Dihydropteroate synthase is a bacterial enzyme of folate synthesis and the target of sulfonamide drugs. The site considered here was a mostly helical patch of its surface, with hydrophobic side chains among polar and charged ones, and a loop carrying two phenylalanines alongside.

Target sequence: MQNWAIRGKSFEWGIRTYLMAVLNVTPDSFSDGGQFNTLETAIAQATLLLESGADILDIGGQSTRPQADQISLEEELNRVVPVIQALRSGAAGDAVRSAPISIDTTRAAVARAAVRAGADVVNDISGGTYDAEMLPTVAELGVPAILMHIRGNSKTMQQMIDYRDLIGEICQFLQKQADLAIAQGISPSNIALDPGIGFAKTGAQNLEILRRLPEVRSLGYPLLVGTSRKSFIGHILNQPDPQQRVWGTAATCCAAIAGAADILRVHDVKEMHEVCQVADAIWRS

Starting minibinder, 86 residues: SDEEEIVEIFLEAIDLRVEMLRNYMDMKRQAAKYDPKSGRGKREIARLRRALRKANRPLQRKVDRTMRRLARARRKARRHAAARRQ

Modelled complex:
Amino acid sequence: MQNWAIRGKSFEWGIRTYLMAVLNVTPDSFSDGGQFNTLETAIAQATLLLESGADILDIGGQSTRPQADQISLEEELNRVVPVIQALRSGAAGDAVRSAPISIDTTRAAVARAAVRAGADVVNDISGGTYDAEMLPTVAELGVPAILMHIRGNSKTMQQMIDYRDLIGEICQFLQKQADLAIAQGISPSNIALDPGIGFAKTGAQNLEILRRLPEVRSLGYPLLVGTSRKSFIGHILNQPDPQQRVWGTAATCCAAIAGAADILRVHDVKEMHEVCQVADAIWRS
Amino acid sequence: SDEEEIVEIFLEAIDLRVEMLRNYMDMKRQAAKYDPKSGRGKREIARLRRALRKANRPLQRKVDRTMRRLARARRKARRHAAARRQ
């Protein structure tokens, strides 16, 4: 399993846990001369996330929550590409300009535009299954990709929870998609996997994935786990407000690190940076 | 392909918007040096805003032309998709 090198930053798998920070985006208007409030907010958010300990910024324009409506290609481009360009422009200084960026998209055209604008990693929650051009495009671009397990789409996935062998079926899907990526010309060293916590899984199934995470890691690829603020934590805590789930999130992050997760996708970067430092001392030393 | 054309035109518009953003951020940094409630501060901020509009007006016209090209490319792509379904 080879490290990633992105803009002078090394991602050394197994040495420490890396934080992928969620960066929220909305579009600005192209008409009438210069309301930049959305881009200015995105720049400020990126600055804060990096200062708080983020290793990579994850930018996505399409909501992945249950029942989310799919936006048009043009709307997705309009949400993500300007933000990436603004970060790369140097408007917020060198640290932001050189930060690793992942593009969270299931569309090859968005991945291509985002990488041309300065994204470094493609994060595809469909595992490359929604767009037949995704894997060939990633191969052409020569960038790392993170491939996630899902069944169905945002409208149907929560109905597609009948597994005969939960972990076995997740691993079979992930191995198949990794093999297809390699067959399309993606270097094995450019592949990371994600078991898809909260995507086509019940709350109990999410907990089982966390308990059995080493089996997913045994596929031999770096592992991304995204538990942050998710509803299964809220159900356990009887806490409907995602922003009040930070300690529950911390517990799932510790469990993920103990299970050899390499990247955690989080909202609460400052808090989870401290969690990762201590958990790494426990399990990686 | 149709998607490649759409992406190329959109990237042109974004390059122009980034240049406009740089001008805007420069204006914001300069304006922050003045008290917006004082008479002198109001005059200095007004001068900076006029300079911003002067710098960004031709860029906005280029954005508008590029967005019209994008709309045409989108219509072409829709026609091609409809033809493939028939």

Every structure, contact and binding effect described here was computed rather than measured. The binder lay against the site mainly through helix 1, with a few contacts from helix 2. Each variant was made from the best design at that point, called the working design, and compared with it.

The first edit was V63E, in binder helix 2, where the valine rested against target F30. Predicted binding strength for this variant seemed about level with the working design. The glutamate only grazed F30, and binder M67 lost its own contact with that ring. This suggests that packing between helix 2 and F30 contributed little. The edit was not kept.

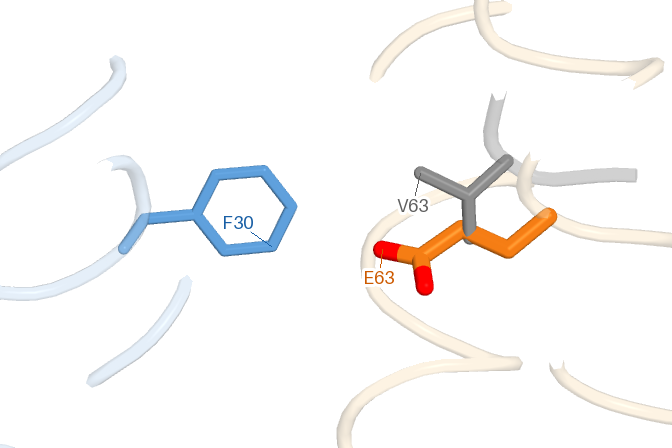
V63E beside target F30, with the old side chain in gray, the new one in orange and the target residue in blue. Here and below, any dashes link polar atoms that lie close in one sampled model; some don't hold up in repeat predictions, and the text doesn't count them.

F10I changed a helix 1 phenylalanine that lay against target F30, L77 and N78. Relative to the working design, it gave a better predicted binder. The isoleucine packed against target E74 instead, and its neighbours gained contacts: binder I6 with target E74, binder V7 with target L77, and binder L11 with target A113. Packing was lost between binder I14 and target Q85, and between binder R74 and target E74. The smaller side chain may have let this end of the helix settle more comfortably onto the target. F10I went into the working design.

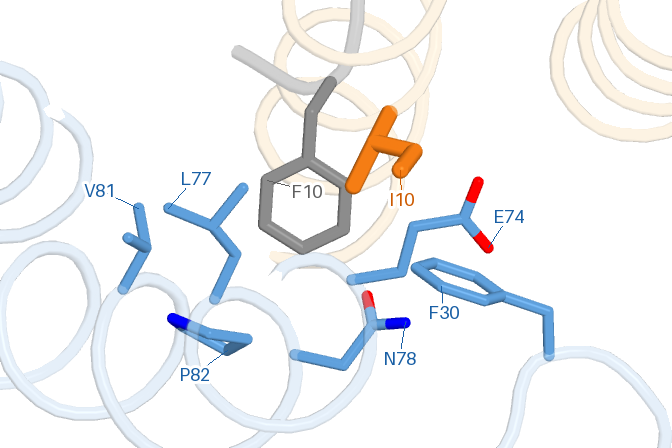
F10I with target F30, E74, L77, N78, V81 and P82.

K28H replaced a lysine further along helix 1 that formed a salt bridge with target E40. This edit was expected to weaken the complex. The histidine found no lasting partner. Elsewhere, binder I6 came off target E74, binder I14 came off target F30, and binder R17 lost a salt bridge to target D32. With losses spread so far along the helix, the cause may have been a shift in how the binder sat, and not simply the missing charge pair at position 28. The lysine stayed.

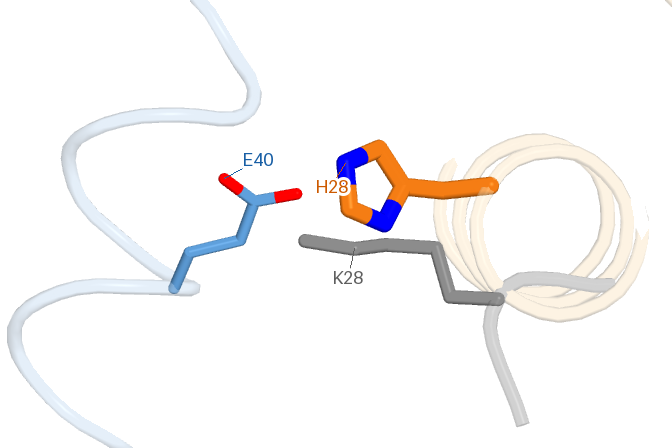
K28H and target E40.

V18H altered the middle of helix 1, where the valine touched target Q85. In the model, binding moved sharply upward relative to the working design. The histidine packed against the same glutamine, while binder V7 picked up target L73 and binder I14 picked up target N78. I14 also left target F30, and two salt bridges disappeared, from binder E8 to target R116 and from binder R17 to target D32. A flat, polar ring may suit a glutamine neighbour better than valine does, though the contacts do not really explain the size of the gain. V18H was carried forward with F10I.

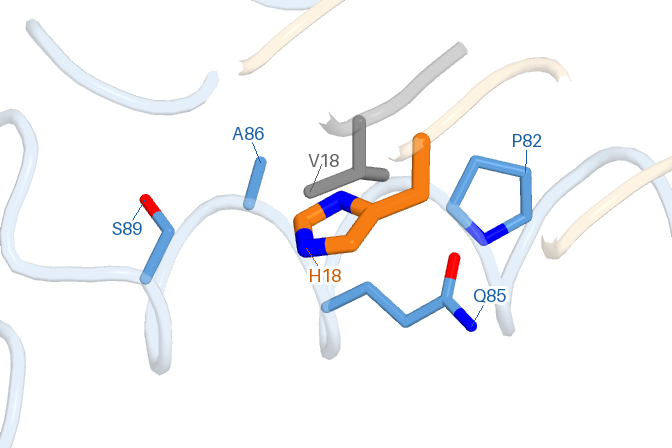
V18H with target P82, Q85, A86 and S89.

L21I swapped a helix 1 leucine, seated among target F36, L39 and A86, for its isomer. Computed binding strength came out far lower than for the working design. The isoleucine kept L39 and met target Q35, but it no longer engaged F36 or A86. Isoleucine branches next to the backbone, so it probably put its bulk in the wrong place to fill this hydrophobic pocket. Equal size did not make the two residues interchangeable, and the edit was dropped.

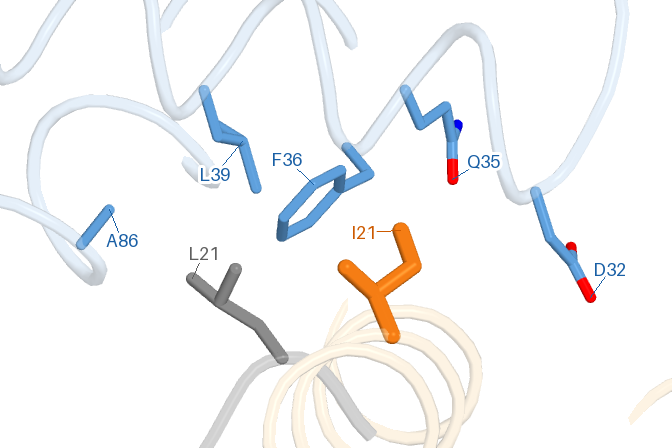
L21I with target D32, Q35, F36, L39 and A86.

K37N fell in a binder loop, where the lysine had no persistent contact with the target. The result was predicted to be about as good a binder as the working design. The asparagine had no such contact either, which is the likely reason that changing length and charge here mattered so little. The working design kept K37.

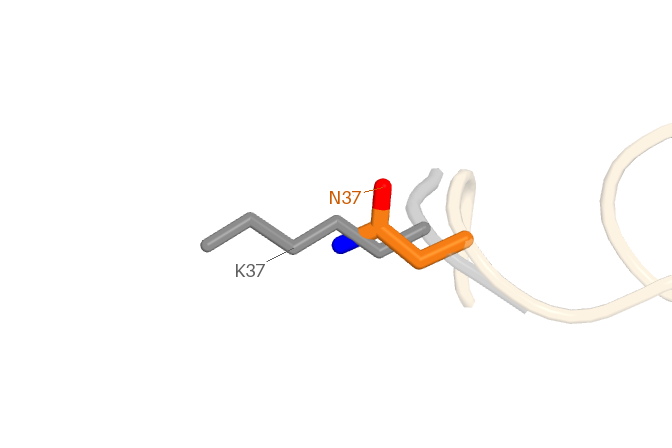
K37N, with no target residue near enough to be drawn.

Y24L replaced a helix 1 tyrosine that lay against target G34, F36 and E40 and made a hydrogen bond to E40. The edit was expected to weaken the complex greatly. Of those partners the leucine held only F36, and binder L21 slipped off target A86. Binder E8 regained its salt bridge with target R116 and binder K28 reached target F36, but these did not compensate. Tyrosine probably did two jobs here, offering a broad ring to the target loop and a hydrogen bond donor to the carboxylate, and leucine could manage only part of the packing. The edit was not kept.

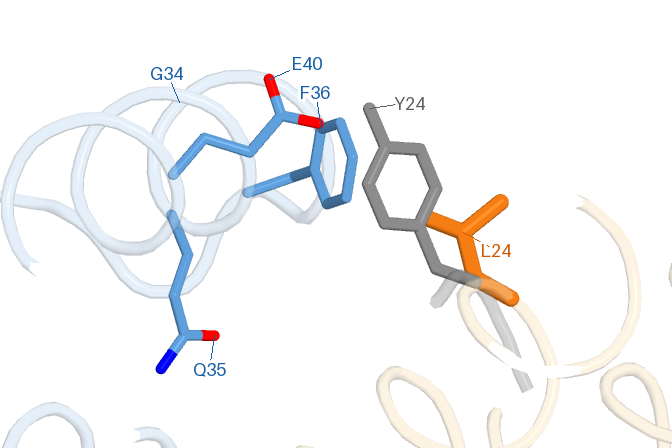
Y24L with target G34, Q35, F36 and E40.

Y24R changed the same tyrosine, with its contacts to target G34, F36 and E40, to a long, positively charged residue. Modelled binding moved steeply downward from the working design. Although arginine can pair with glutamate, this one made no salt bridge to E40 and retained only the F36 contact. Leucine and arginine thus gave up the same interactions, which suggests that the shape of the ring and the placement of its hydroxyl mattered more than hydrophobicity or opposite charge alone. Y24 stayed.

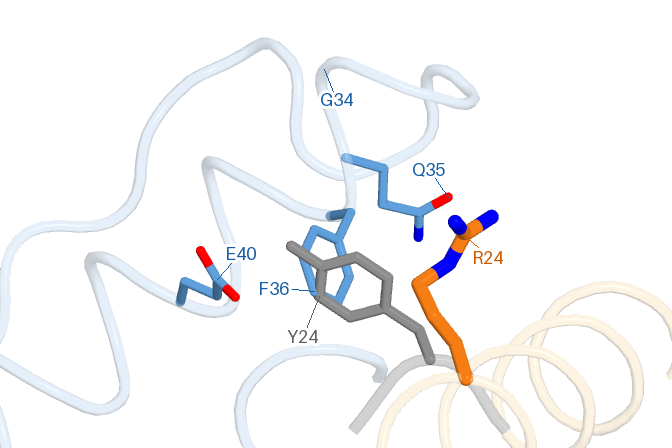
Y24R with target G34, Q35, F36 and E40.

H18F returned to the helix 1 histidine that leaned on target Q85. Predicted binding strength for this variant seemed lower than for the working design. The phenylalanine touched more of the target, adding A86 and S89 to Q85. However, binder L21 lost A86, and binder Y24 lost both its packing and its hydrogen bond with target E40. The larger, nonpolar ring may have won its contacts at the expense of more useful ones further along the helix. The histidine was retained.

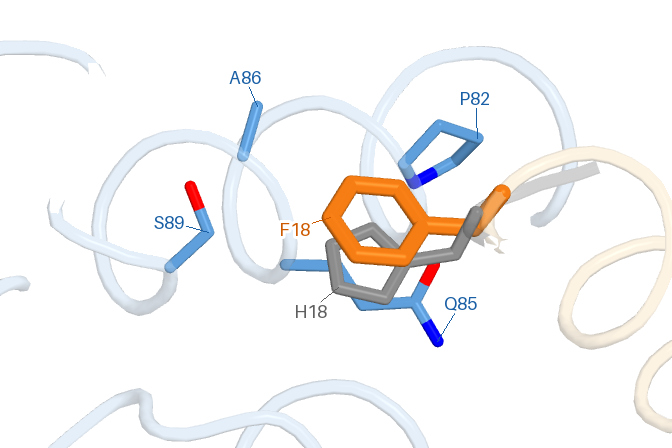
H18F with target P82, Q85, A86 and S89.

L21F put an aromatic ring in place of the helix 1 leucine that contacted target F36, L39 and A86. Relative to the working design, this made the minibinder a better predicted binder of the target. The phenylalanine kept all of those partners and also reached target I43, with no contacts lost elsewhere. The pocket apparently had room that leucine left unfilled. L21F joined F10I/V18H in the working design.

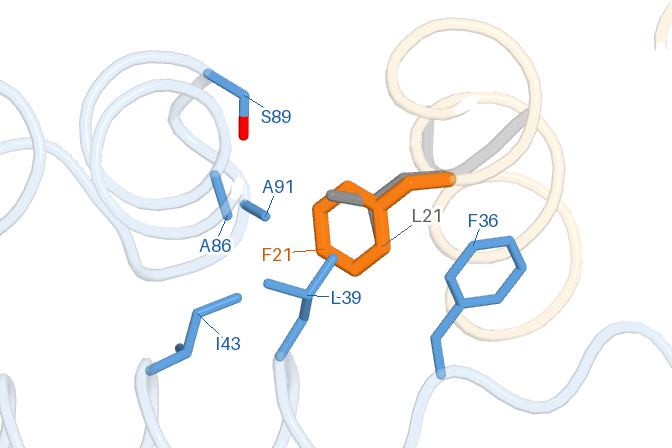
L21F with target F36, L39, I43, A86, S89 and A91.

M67E changed a helix 2 methionine that by then only brushed target E74. It was expected to leave the strength of the complex essentially unchanged. The new glutamate sat close to E74, bringing two negative charges together at no evident cost. Perhaps this edge of the interface was open enough for water to screen the repulsion. The edit was not adopted.

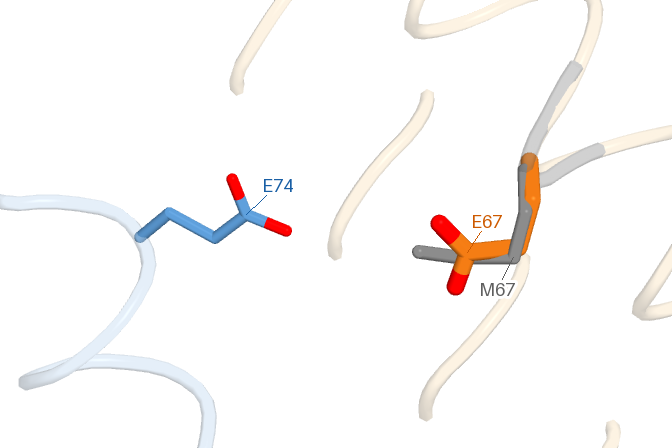
M67E and target E74.

K28L put a hydrophobic residue in place of the helix 1 lysine paired with target E40. Per the model, binding moved neither clearly up nor down from the working design. The leucine made only glancing contact with E40, so the salt bridge looked dispensable, at least in this background. That supports the inference that the histidine tried earlier did harm through its wider effects on the interface. The working design kept K28.

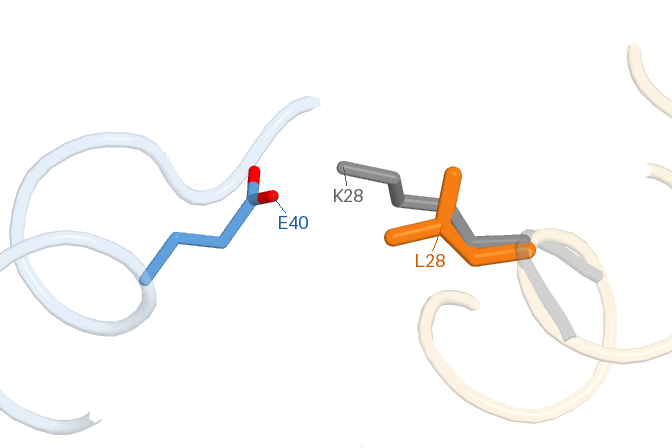
K28L and target E40.

Q60K altered a helix 2 glutamine that had hydrogen bonded to the backbone of target F30 in the starting design but no longer had a stable target contact. Computed binding strength seemed on a par with the working design. The lysine just skimmed target D32, probably too loosely for the opposite charges to add much. The edit was left out.

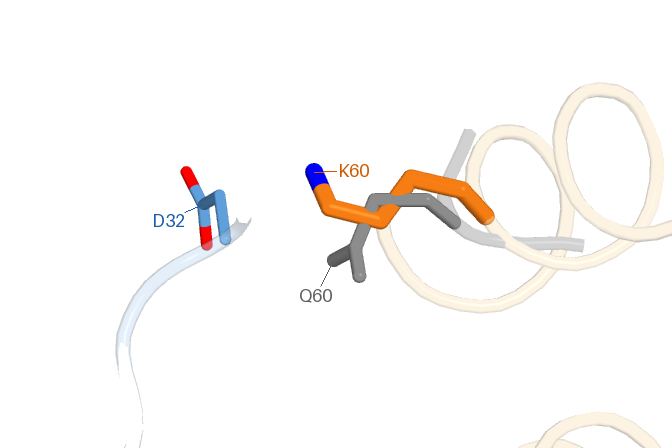
Q60K and target D32.

F21T replaced the helix 1 phenylalanine lodged among target F36, L39, I43 and A86. Relative to the working design, it gave a far poorer predicted binder. The threonine touched F36 and L39 but fell short of I43 and A86. Binder Y24 also lost its hydrogen bond to target E40, and binder M25 came away from target A91. Threonine branches near the backbone like isoleucine and is also smaller and polar, so it likely left the pocket underfilled and unsettled its neighbours. F21 stayed.

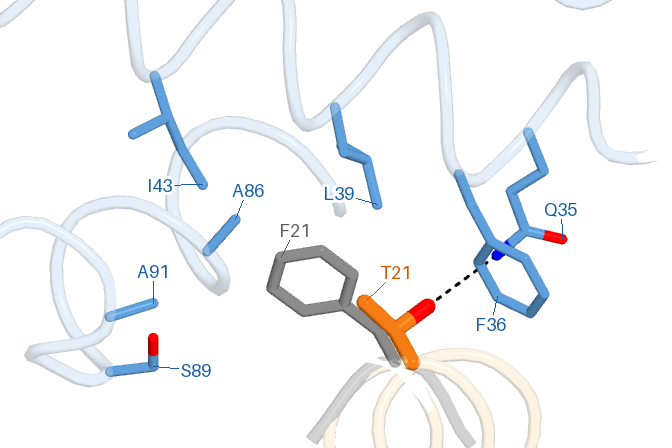
F21T with target Q35, F36, L39, I43, A86, S89 and A91.

The best design overall was F10I/V18H/L21F. It was predicted to bind far better than the start, and its interface was modelled with confidence.

Final sequence: SDEEEIVEIILEAIDLRHEMFRNYMDMKRQAAKYDPKSGRGKREIARLRRALRKANRPLQRKVDRTMRRLARARRKARRHAAARRQ

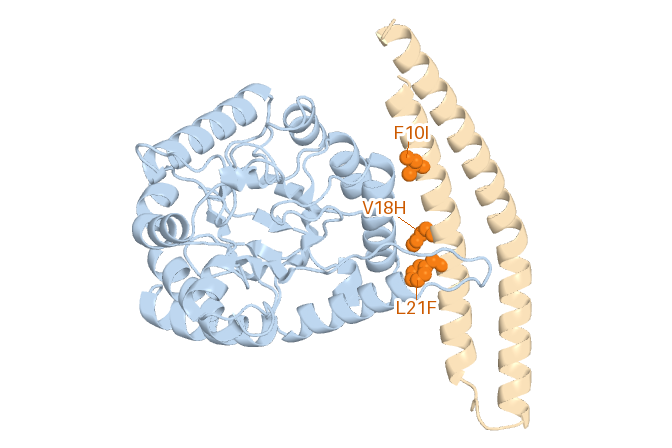
The whole final complex, with the target in pale blue, the binder in pale orange and the side chains of F10I/V18H/L21F as orange spheres.

For this target, the predictions favored an interface carried by helix 1, especially binder positions 18, 21 and 24. Position 21 did best with a large hydrophobic ring reaching target F36, L39, I43 and A86. Position 24 favored tyrosine, which covered target F36 while hydrogen bonding to E40. Position 18 preferred histidine to valine or phenylalanine beside target Q85. Nearer the N-terminus, isoleucine was preferred to phenylalanine at position 10, where it formed an aliphatic strip with binder V7, L11 and I14 over the surface around target L73, L77 and V81.

The predictions argued against beta-branched residues at binder position 21, leucine or arginine at 24, and histidine at 28, although leucine was tolerated there. Added bulk paid off at 21 but was no general remedy, and the charge changes tried at 37, 60, 63 and 67 made little difference to predicted binding.